# Side-chain swaps in a nanobody against a clostridial HD domain protein

The target, an HD domain-containing protein from Clostridia: MHKTFPFIMEGNIEMETFATYIMEEKDWVKKLEIAYYLRKKANTFFNNTVIFKTVLAKLFLDHTEIDLDKNLILTACILCNCKKVDNFSDMEKIKTYAKEGAEYLRNLGFDERFCRICEQVNRYSGLEPREPEADILELIDQFGGMLLDRPERIGFKCDEALVLLEFRNLKDKENRYLEIFKDFVNRMEAIKI

The starting nanobody (VHH): QVQLQESGGGLVQAGGSLRLSCTTSGFMSSDDFISWFRQAPGEEREFVGEIFYSVGLARYADSVKGRFTISRDNAKNTFYLQMNSLKTEDTAVYYCARYDDLFDYDYSGGYDPWGQGTQVTVSS

Co-folded model of the target and the binder:
Amino acid sequence: MHKTFPFIMEGNIEMETFATYIMEEKDWVKKLEIAYYLRKKANTFFNNTVIFKTVLAKLFLDHTEIDLDKNLILTACILCNCKKVDNFSDMEKIKTYAKEGAEYLRNLGFDERFCRICEQVNRYSGLEPREPEADILELIDQFGGMLLDRPERIGFKCDEALVLLEFRNLKDKENRYLEIFKDFVNRMEAIKI
Amino acid sequence: QVQLQESGGGLVQAGGSLRLSCTTSGFMSSDDFISWFRQAPGEEREFVGEIFYSVGLARYADSVKGRFTISRDNAKNTFYLQMNSLKTEDTAVYYCARYDDLFDYDYSGGYDPWGQGTQVTVSS
């Protein structure tokens, strides 16, 4: 048994214990450490983008009054991109990675509601109805991605990213938490955190 | 299928001005998300600027800020790159490209289609 992570037996992830262990862990930094082993064992996506988005989610949840399970949202934020690749040599994988990720998590023992929330990080699969937590994941994923520099484009400023989030990315799609999220970002910018 | 065509390139003296055009054909979207890139010989393509006209945003690479301006015509099928105070370092083939809204903003490489390019040469 691994000294730090009992769900690792002889260097392998035990399906029956992983989902329970990461869901019950309340320390978000330890959740990230647990998720790191998926990257090593299952060829899953885990990089500084996931870390950044998780920090953003933690900040949002700590500074916003939302009657939802924060632990579930943080865990979903860490894991929803587990099948996203670093480079898309096949652009059709943009449309499918969230569903593939949800399927992988289902095989790791996560319950169906959690897997639905992860699949709904974007809208490509068309899975309906959307869970309330998925609307939060969508905002974190898209806004957080826009702030990061990429090889072919510099990151957007927060005010630019908010305009793009609402009018380019979401357009006429509803997101239950959009106004709360915009308020959060504007409050954080005023404090200069 | 959407096609993009750049025009307006040429030879200009340092300190001069030039306006490039990017004309769209088959472009039926209300999306006005167009980017300009440039490529000097032996170098990789470099971001110049982009416009999100429907949302009122434009942004530019630091090397061209204050000198270059992107705009759109009233007919919504032509985008302009106004280049002022040109330097010899601005010599390059200039491309326009559409950002495909199927791509995730945190993963780059989603520009499709690209124009054929137009040569801008700035002499001293």
């Amino acid at each position: 048994m691994h000294k730090t992570f009992p769900f690792i037996m002889e260097g392998n992830i035990e399906m029956e214990t992983f989902a329970t262990y990461i869901m019950e862990e309340k320390d978000w930094v330890k959740k990230l450490e647990i998720a790191y082993y998926l990257r090593k064992k299952a060829n899953t996506f885990f990089n500084n983008t996931v870390i950044f988005k998780t920090v953003l989610a933690k900040l949002f949840l700590d500074h916003t009054e939302i009657d939802l399970d924060k632990n579930l949202i943080l865990t979903a934020c860490i894991l929803c991109n587990c099948k996203k690749v670093d480079n898309f040599s096949d652009m059709e994988k943009i449309k499918t990675y969230a569903k593939e990720g949800a399927e992988y998590l289902r095989n790791l023992g996560f319950d169906e509601r959690f897997c639905r929330i992860c699949e709904q990080v974007n809208r490509y699969s068309g899975l309906e109805p959307r869970e309330p937590e998925a609307d939060i994941l969508e905002l974190i994923d898209q806004f957080g991605g826009m702030l990061l520099d990429r090889p072919e484009r510099i990151g957007f400023k927060c005010d630019e990213a908010l305009v793009l989030l609402e009018f380019r990315n979401l357009k006429d799609k509803e997101n239950r938490y959009l106004e709360i999220f915009k308020d959060f970002v504007n409050r954080m910018e005023a404090i200069k955190i | 299928q959407v096609q993009l065509q750049e025009s307006g390139g040429g030879l200009v003296q340092a300190g001069g001005s030039l306006r490039l055009s990017c004309t769209t054909s088959g472009f039926m979207s209300s999306d006005d998300f167009i980017s300009w890139f440039r490529q000097a010989p032996g170098e990789e393509r470099e971001f110049v600027g982009e416009i999100f006209y429907s949302v009122g945003l434009a942004r530019y690479a630091d090397s061209v800020k204050g000198r270059f301006t992107i705009s759109r015509d009233n007919a919504k099928n032509t985008f302009y790159l106004q280049m002022n105070s040109l330097k010899t370092e601005d010599t390059a083939v200039y491309y326009c490209a559409r950002y495909d809204d199927l791509f995730d903003y945190d993963y780059s490489g989603g520009y499709d289609p690209w124009g054929q390019g137009t040569q801008v040469t700035v002499s001293s």

The site combines a target loop carrying R150, E152, R153 and F156, a helix carrying L164, F167 and R168, and a second loop around target K84. The nanobody begins with CDR2 against target F156 and the helix, while CDR3 reaches across both loops. Numbering runs sequentially along each chain, without an antibody scheme, and residues not marked as the target's belong to the binder.

All structures and binding effects here are computed predictions, not measurements. Each design makes one swap in the working design, the best so far.

## The CDR loops around target residues 150 to 168

In the prediction, S108N appears to have no effect on binding. In CDR3, S108 rests against target R150 and E152. Asparagine, larger but still polar, keeps only the E152 contact, which seems sufficient. The starting sequence remains the working design.

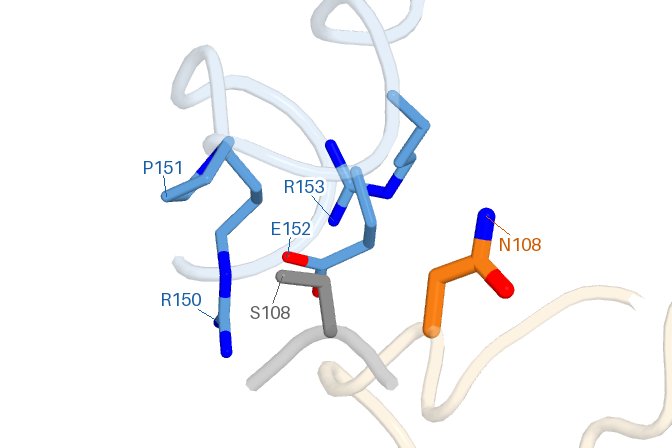
S108N beside target R150, E152 and R153, with the old side chain gray, the new one orange and target residues blue. The close-ups each come from a single predicted structure, whose polar contacts are dashed; the text follows the consensus of the predictions, so the two can differ.

The E50Y variant is predicted to bind less avidly than the working design. E50 in CDR2 only grazes target F156, and with tyrosine the complex cannot be placed reliably. The ring may crowd its neighbours, but no dependable contacts establish a cause. E50 stays.

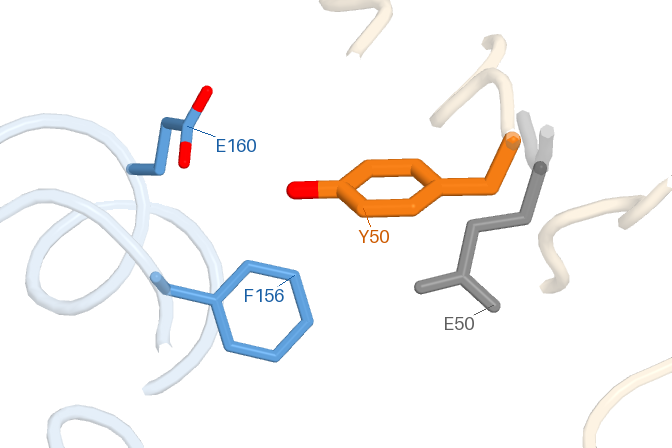
E50Y with target F156 and E160.

The D31T variant, modelled with the target, seems no different as a binder and is set aside. Neutral threonine loses the CDR1 salt bridge to target R168 and finds no lasting partner. New packing of F33 against target F156 and L164 may compensate, although other contacts with F156 lapse.

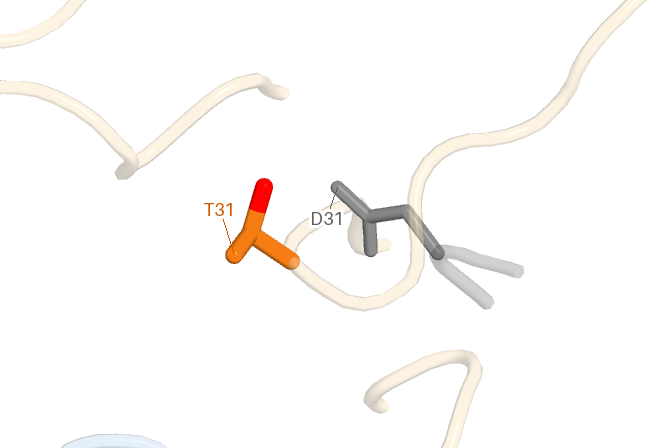
D31T, with the old binder laid onto the new pose and no target residue near enough to draw.

E50I appears to impair computed binding. Like tyrosine, isoleucine replaces a glancing contact with target F156 and yields no trustworthy pose. Since differently shaped side chains both fare worse, glutamate's charge or flexibility may matter, and it is retained.

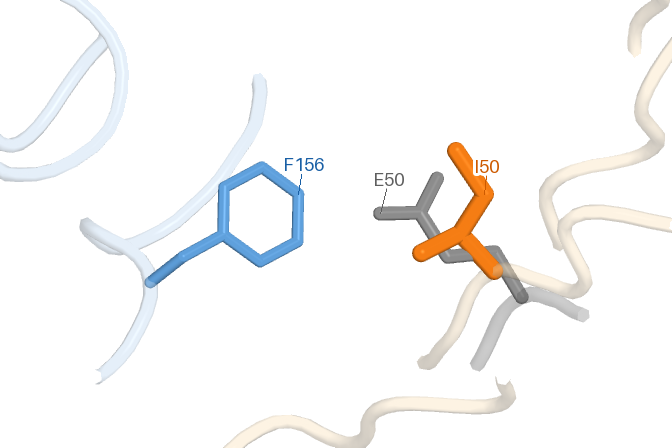
E50I beside target F156.

The D101R variant is expected to bind about as well as the working design, which stands. D101 in CDR3 merely brushes target Y124 and R168, and arginine brushes only R168. So little engagement probably explains why reversing the charge is tolerated.

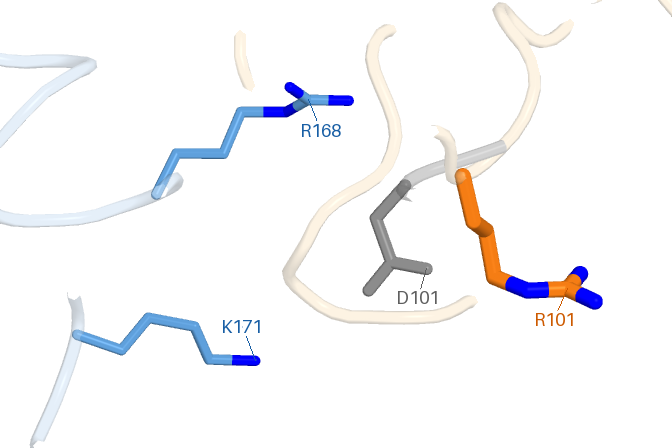
D101R with target R168 and K171.

Modelled in the complex, F33W is seemingly neither stronger nor weaker. F33 in CDR1 scarcely reaches target R168, whereas the larger tryptophan lies against target F156 and L164. Y107 meanwhile leaves target M91. The added hydrophobic contact brings no evident net benefit, so F33 stays.

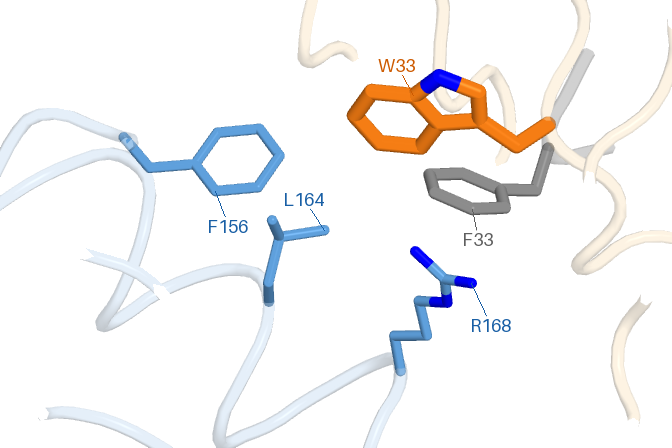
F33W among target F156, L164 and R168.

## Aromatic positions in CDR3 and CDR2

F103Y appears to improve predicted binding and enters the working design. F103 only skims target I94 and Y124, while tyrosine packs against target N169. Its hydroxyl may suit that polar neighbourhood better than a bare ring does. The gain could also be indirect: S108 gains a hydrogen bond to target N87, Y111 meets target E152, and D104 escapes the like charge of target D141, though it loses its hydrogen bond to target Y97.

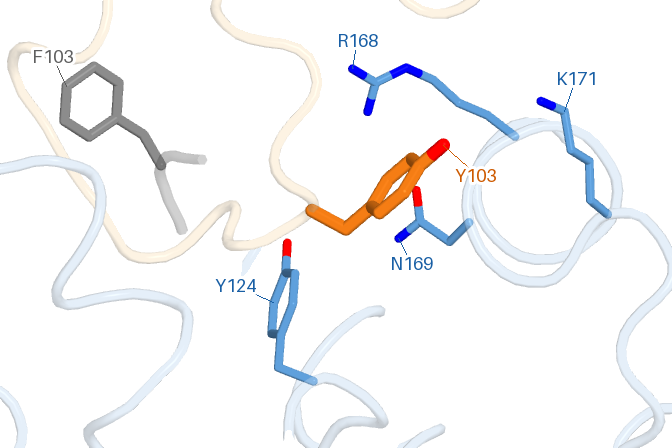
F103Y near target Y124, R168 and N169, with the old binder laid onto the new pose.

The Y105H variant is predicted to bind less avidly than the working design and is dropped. Y105 lies against target M146 and F156 and hydrogen-bonds to target R168, while its backbone bonds to target R150 and R153. Histidine retains only the M146 contact. The shorter side chain probably cannot span this part of the site in the present pose, and a new bond from Y103 to target Q142 does not make up the difference.

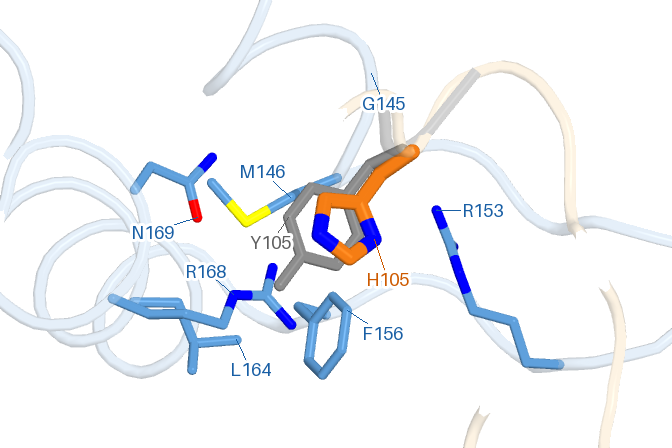
Y105H with target M146, R153, F156 and R168.

The F52H variant, modelled with the target, is seemingly a far stronger binder, and the working design becomes F52H/F103Y. In CDR2, F52 sits against target F156 and L164. The smaller, more polar histidine sits against target L164 and F167, and the nanobody shifts its pose. F33 moves from target R168 onto target F156 and L164, Y99 gains a hydrogen bond to target E152, and Y105 leaves target M146. The benefit plausibly comes from this reseating as much as from histidine's own contacts.

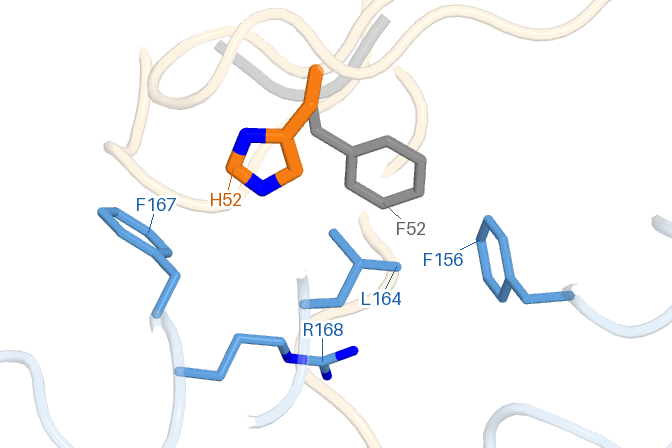
F52H with target F156, L164, F167 and R168.

Y105K appears to leave predicted binding unchanged and is not kept. In the shifted pose, Y105 has only marginal contact with target K84 and R150, and lysine makes a backbone hydrogen bond to the latter. Unlike the earlier histidine swap, this one has little to disrupt, which suggests that a position's importance depends on the pose.

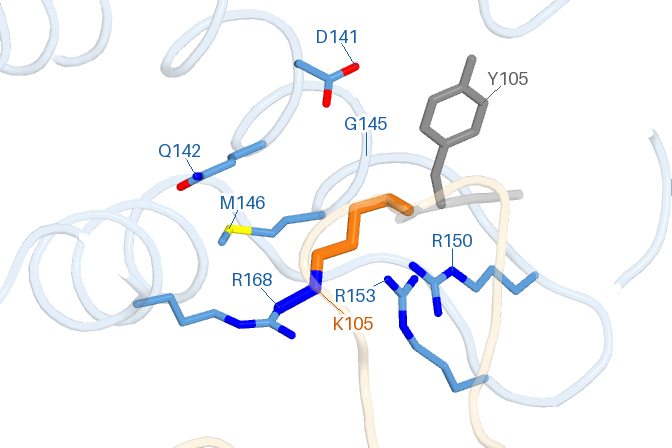
Y105K near target D141, Q142, M146 and R150.

## CDR1 and the CDR3 aspartates

The M28L variant is expected to bind about as well as the working design. Neither hydrophobic side chain holds a steady contact with the target from this CDR1 position. Y103 and Y105 pick up contacts elsewhere without changing the outcome, and M28 stays.

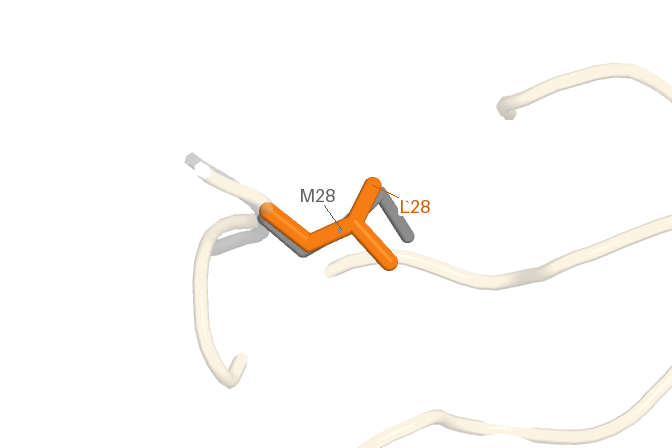
M28L, with no target residue close enough to show.

Modelled in the complex, D106T seems no different as a binder. D106 forms a salt bridge with target K84 and both packs against and hydrogen-bonds to target T49. Threonine only grazes them, while Y107 gains contact with target I94. The contacts do not readily explain why the loss costs so little. D106 is retained.

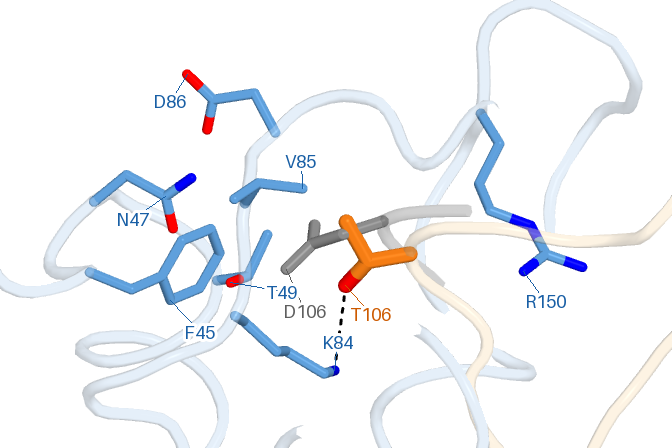
D106T with target T49, K84, D86 and R150.

D101T appears to have no effect on computed binding and is also left out. By now D101 forms salt bridges with target R150 and R153, which threonine gives up. Nearby polar groups may compensate: Y99 bonds to target R153, and D31 switches its salt bridge from target K171 to R168.

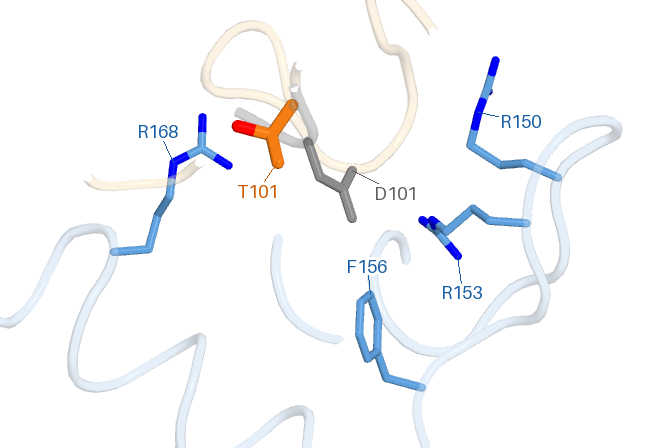
D101T beside target R150, R153, F156 and R168.

## The target helix and the loop around target F88

The L57W variant is predicted to bind far less avidly than the working design. L57 in CDR2 nestles against target E160 and L164, and tryptophan leaves no reliable pose. A reasonable inference is that the space beside the helix fits leucine but not a bulky indole. L57 stays.

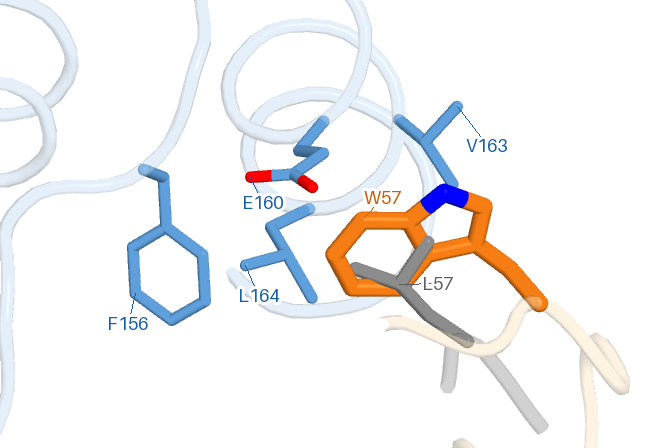
L57W with target F156, E160, V163 and L164.

The Y107L variant, as modelled, is seemingly an equivalent binder and is not carried forward. Y107 rests on target N87 and F88, with hydrogen bonds to the F88 backbone and from its own backbone to target R150. Leucine instead packs against target K84 and D86, so this loop may offer more than one place for a side chain to settle.

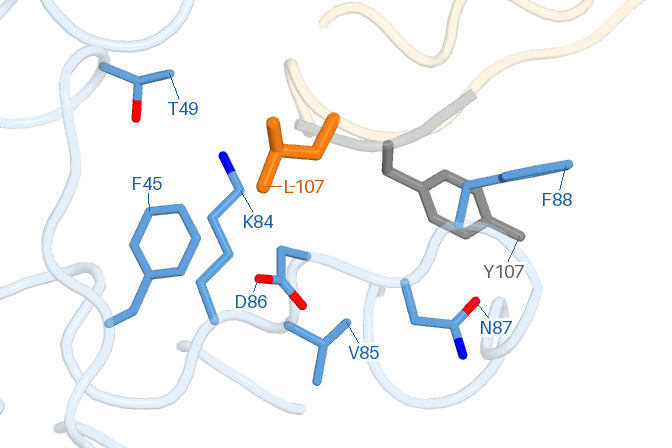
Y107L along target K84, D86, N87 and F88.

## The base of CDR3

Y99T appears to impair predicted binding severely and is rejected. Y99 lies against target E152 and R153 and hydrogen-bonds to E152. Threonine also has a hydroxyl, but it makes no lasting target contact, presumably because it is too short.

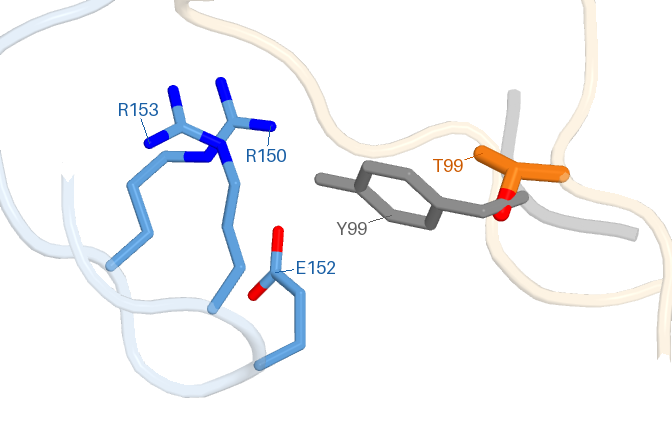
Y99T with target R150, E152 and R153.

The Y99G variant is expected to bind far less avidly than the working design and is discarded. Removing the side chain again removes the contacts with target E152 and R153. New packing by Y103 and Y105 does not rescue it.

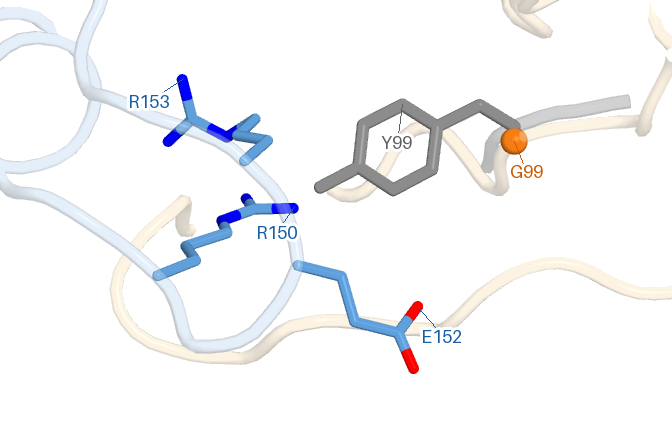
Y99G beside target R150, E152 and R153.

The Y99F variant, modelled with the target, seems no different as a binder, so Y99 stays. Phenylalanine loses the hydrogen bond but still packs against target E152 and R153. Read alongside threonine and glycine, it suggests that the ring matters and the hydroxyl is dispensable. Even charged side chains offer carbon-rich stems for a ring to lie against.

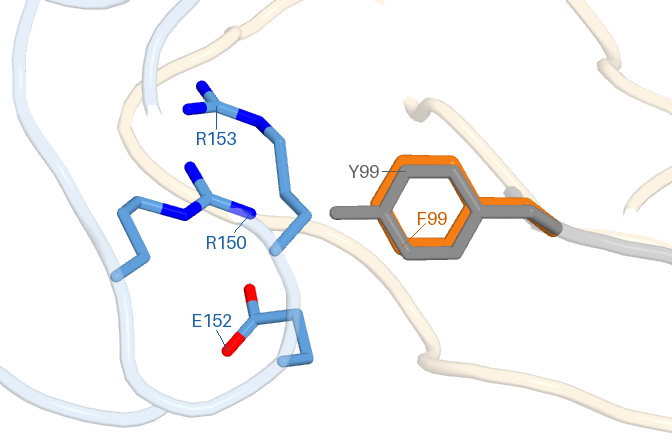
Y99F near target R150, E152 and R153.

## The whole interface

The best design overall is F52H/F103Y: QVQLQESGGGLVQAGGSLRLSCTTSGFMSSDDFISWFRQAPGEEREFVGEIHYSVGLARYADSVKGRFTISRDNAKNTFYLQMNSLKTEDTAVYYCARYDDLYDYDYSGGYDPWGQGTQVTVSS

It is predicted to bind far better than the starting nanobody, with moderate confidence in the modelled interface.

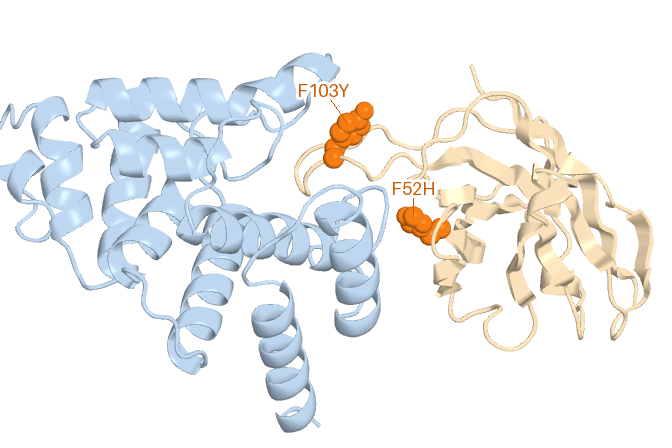
The whole F52H/F103Y complex, with the target pale blue, the binder pale orange and the swapped side chains as orange spheres.

The predictions favor a close fit against target F156, L164 and F167, supplied by F33, H52, V55 and L57. Histidine is strongly preferred to phenylalanine at 52, as is leucine to tryptophan at 57, while 33 accepts a larger ring. In CDR3 they favor an aromatic ring at 99 against target E152 and R153, and tyrosine over phenylalanine at 103.

The salt bridges made by D31, D101 and D106 each seem dispensable when removed singly, and positions 28, 107 and 108 tolerate the swaps tried. Position 105 appears sensitive when the pose engages its ring. The predictions argue against tyrosine or isoleucine in place of E50 and, most strongly, against tryptophan's bulk at 57 or a small residue at 99.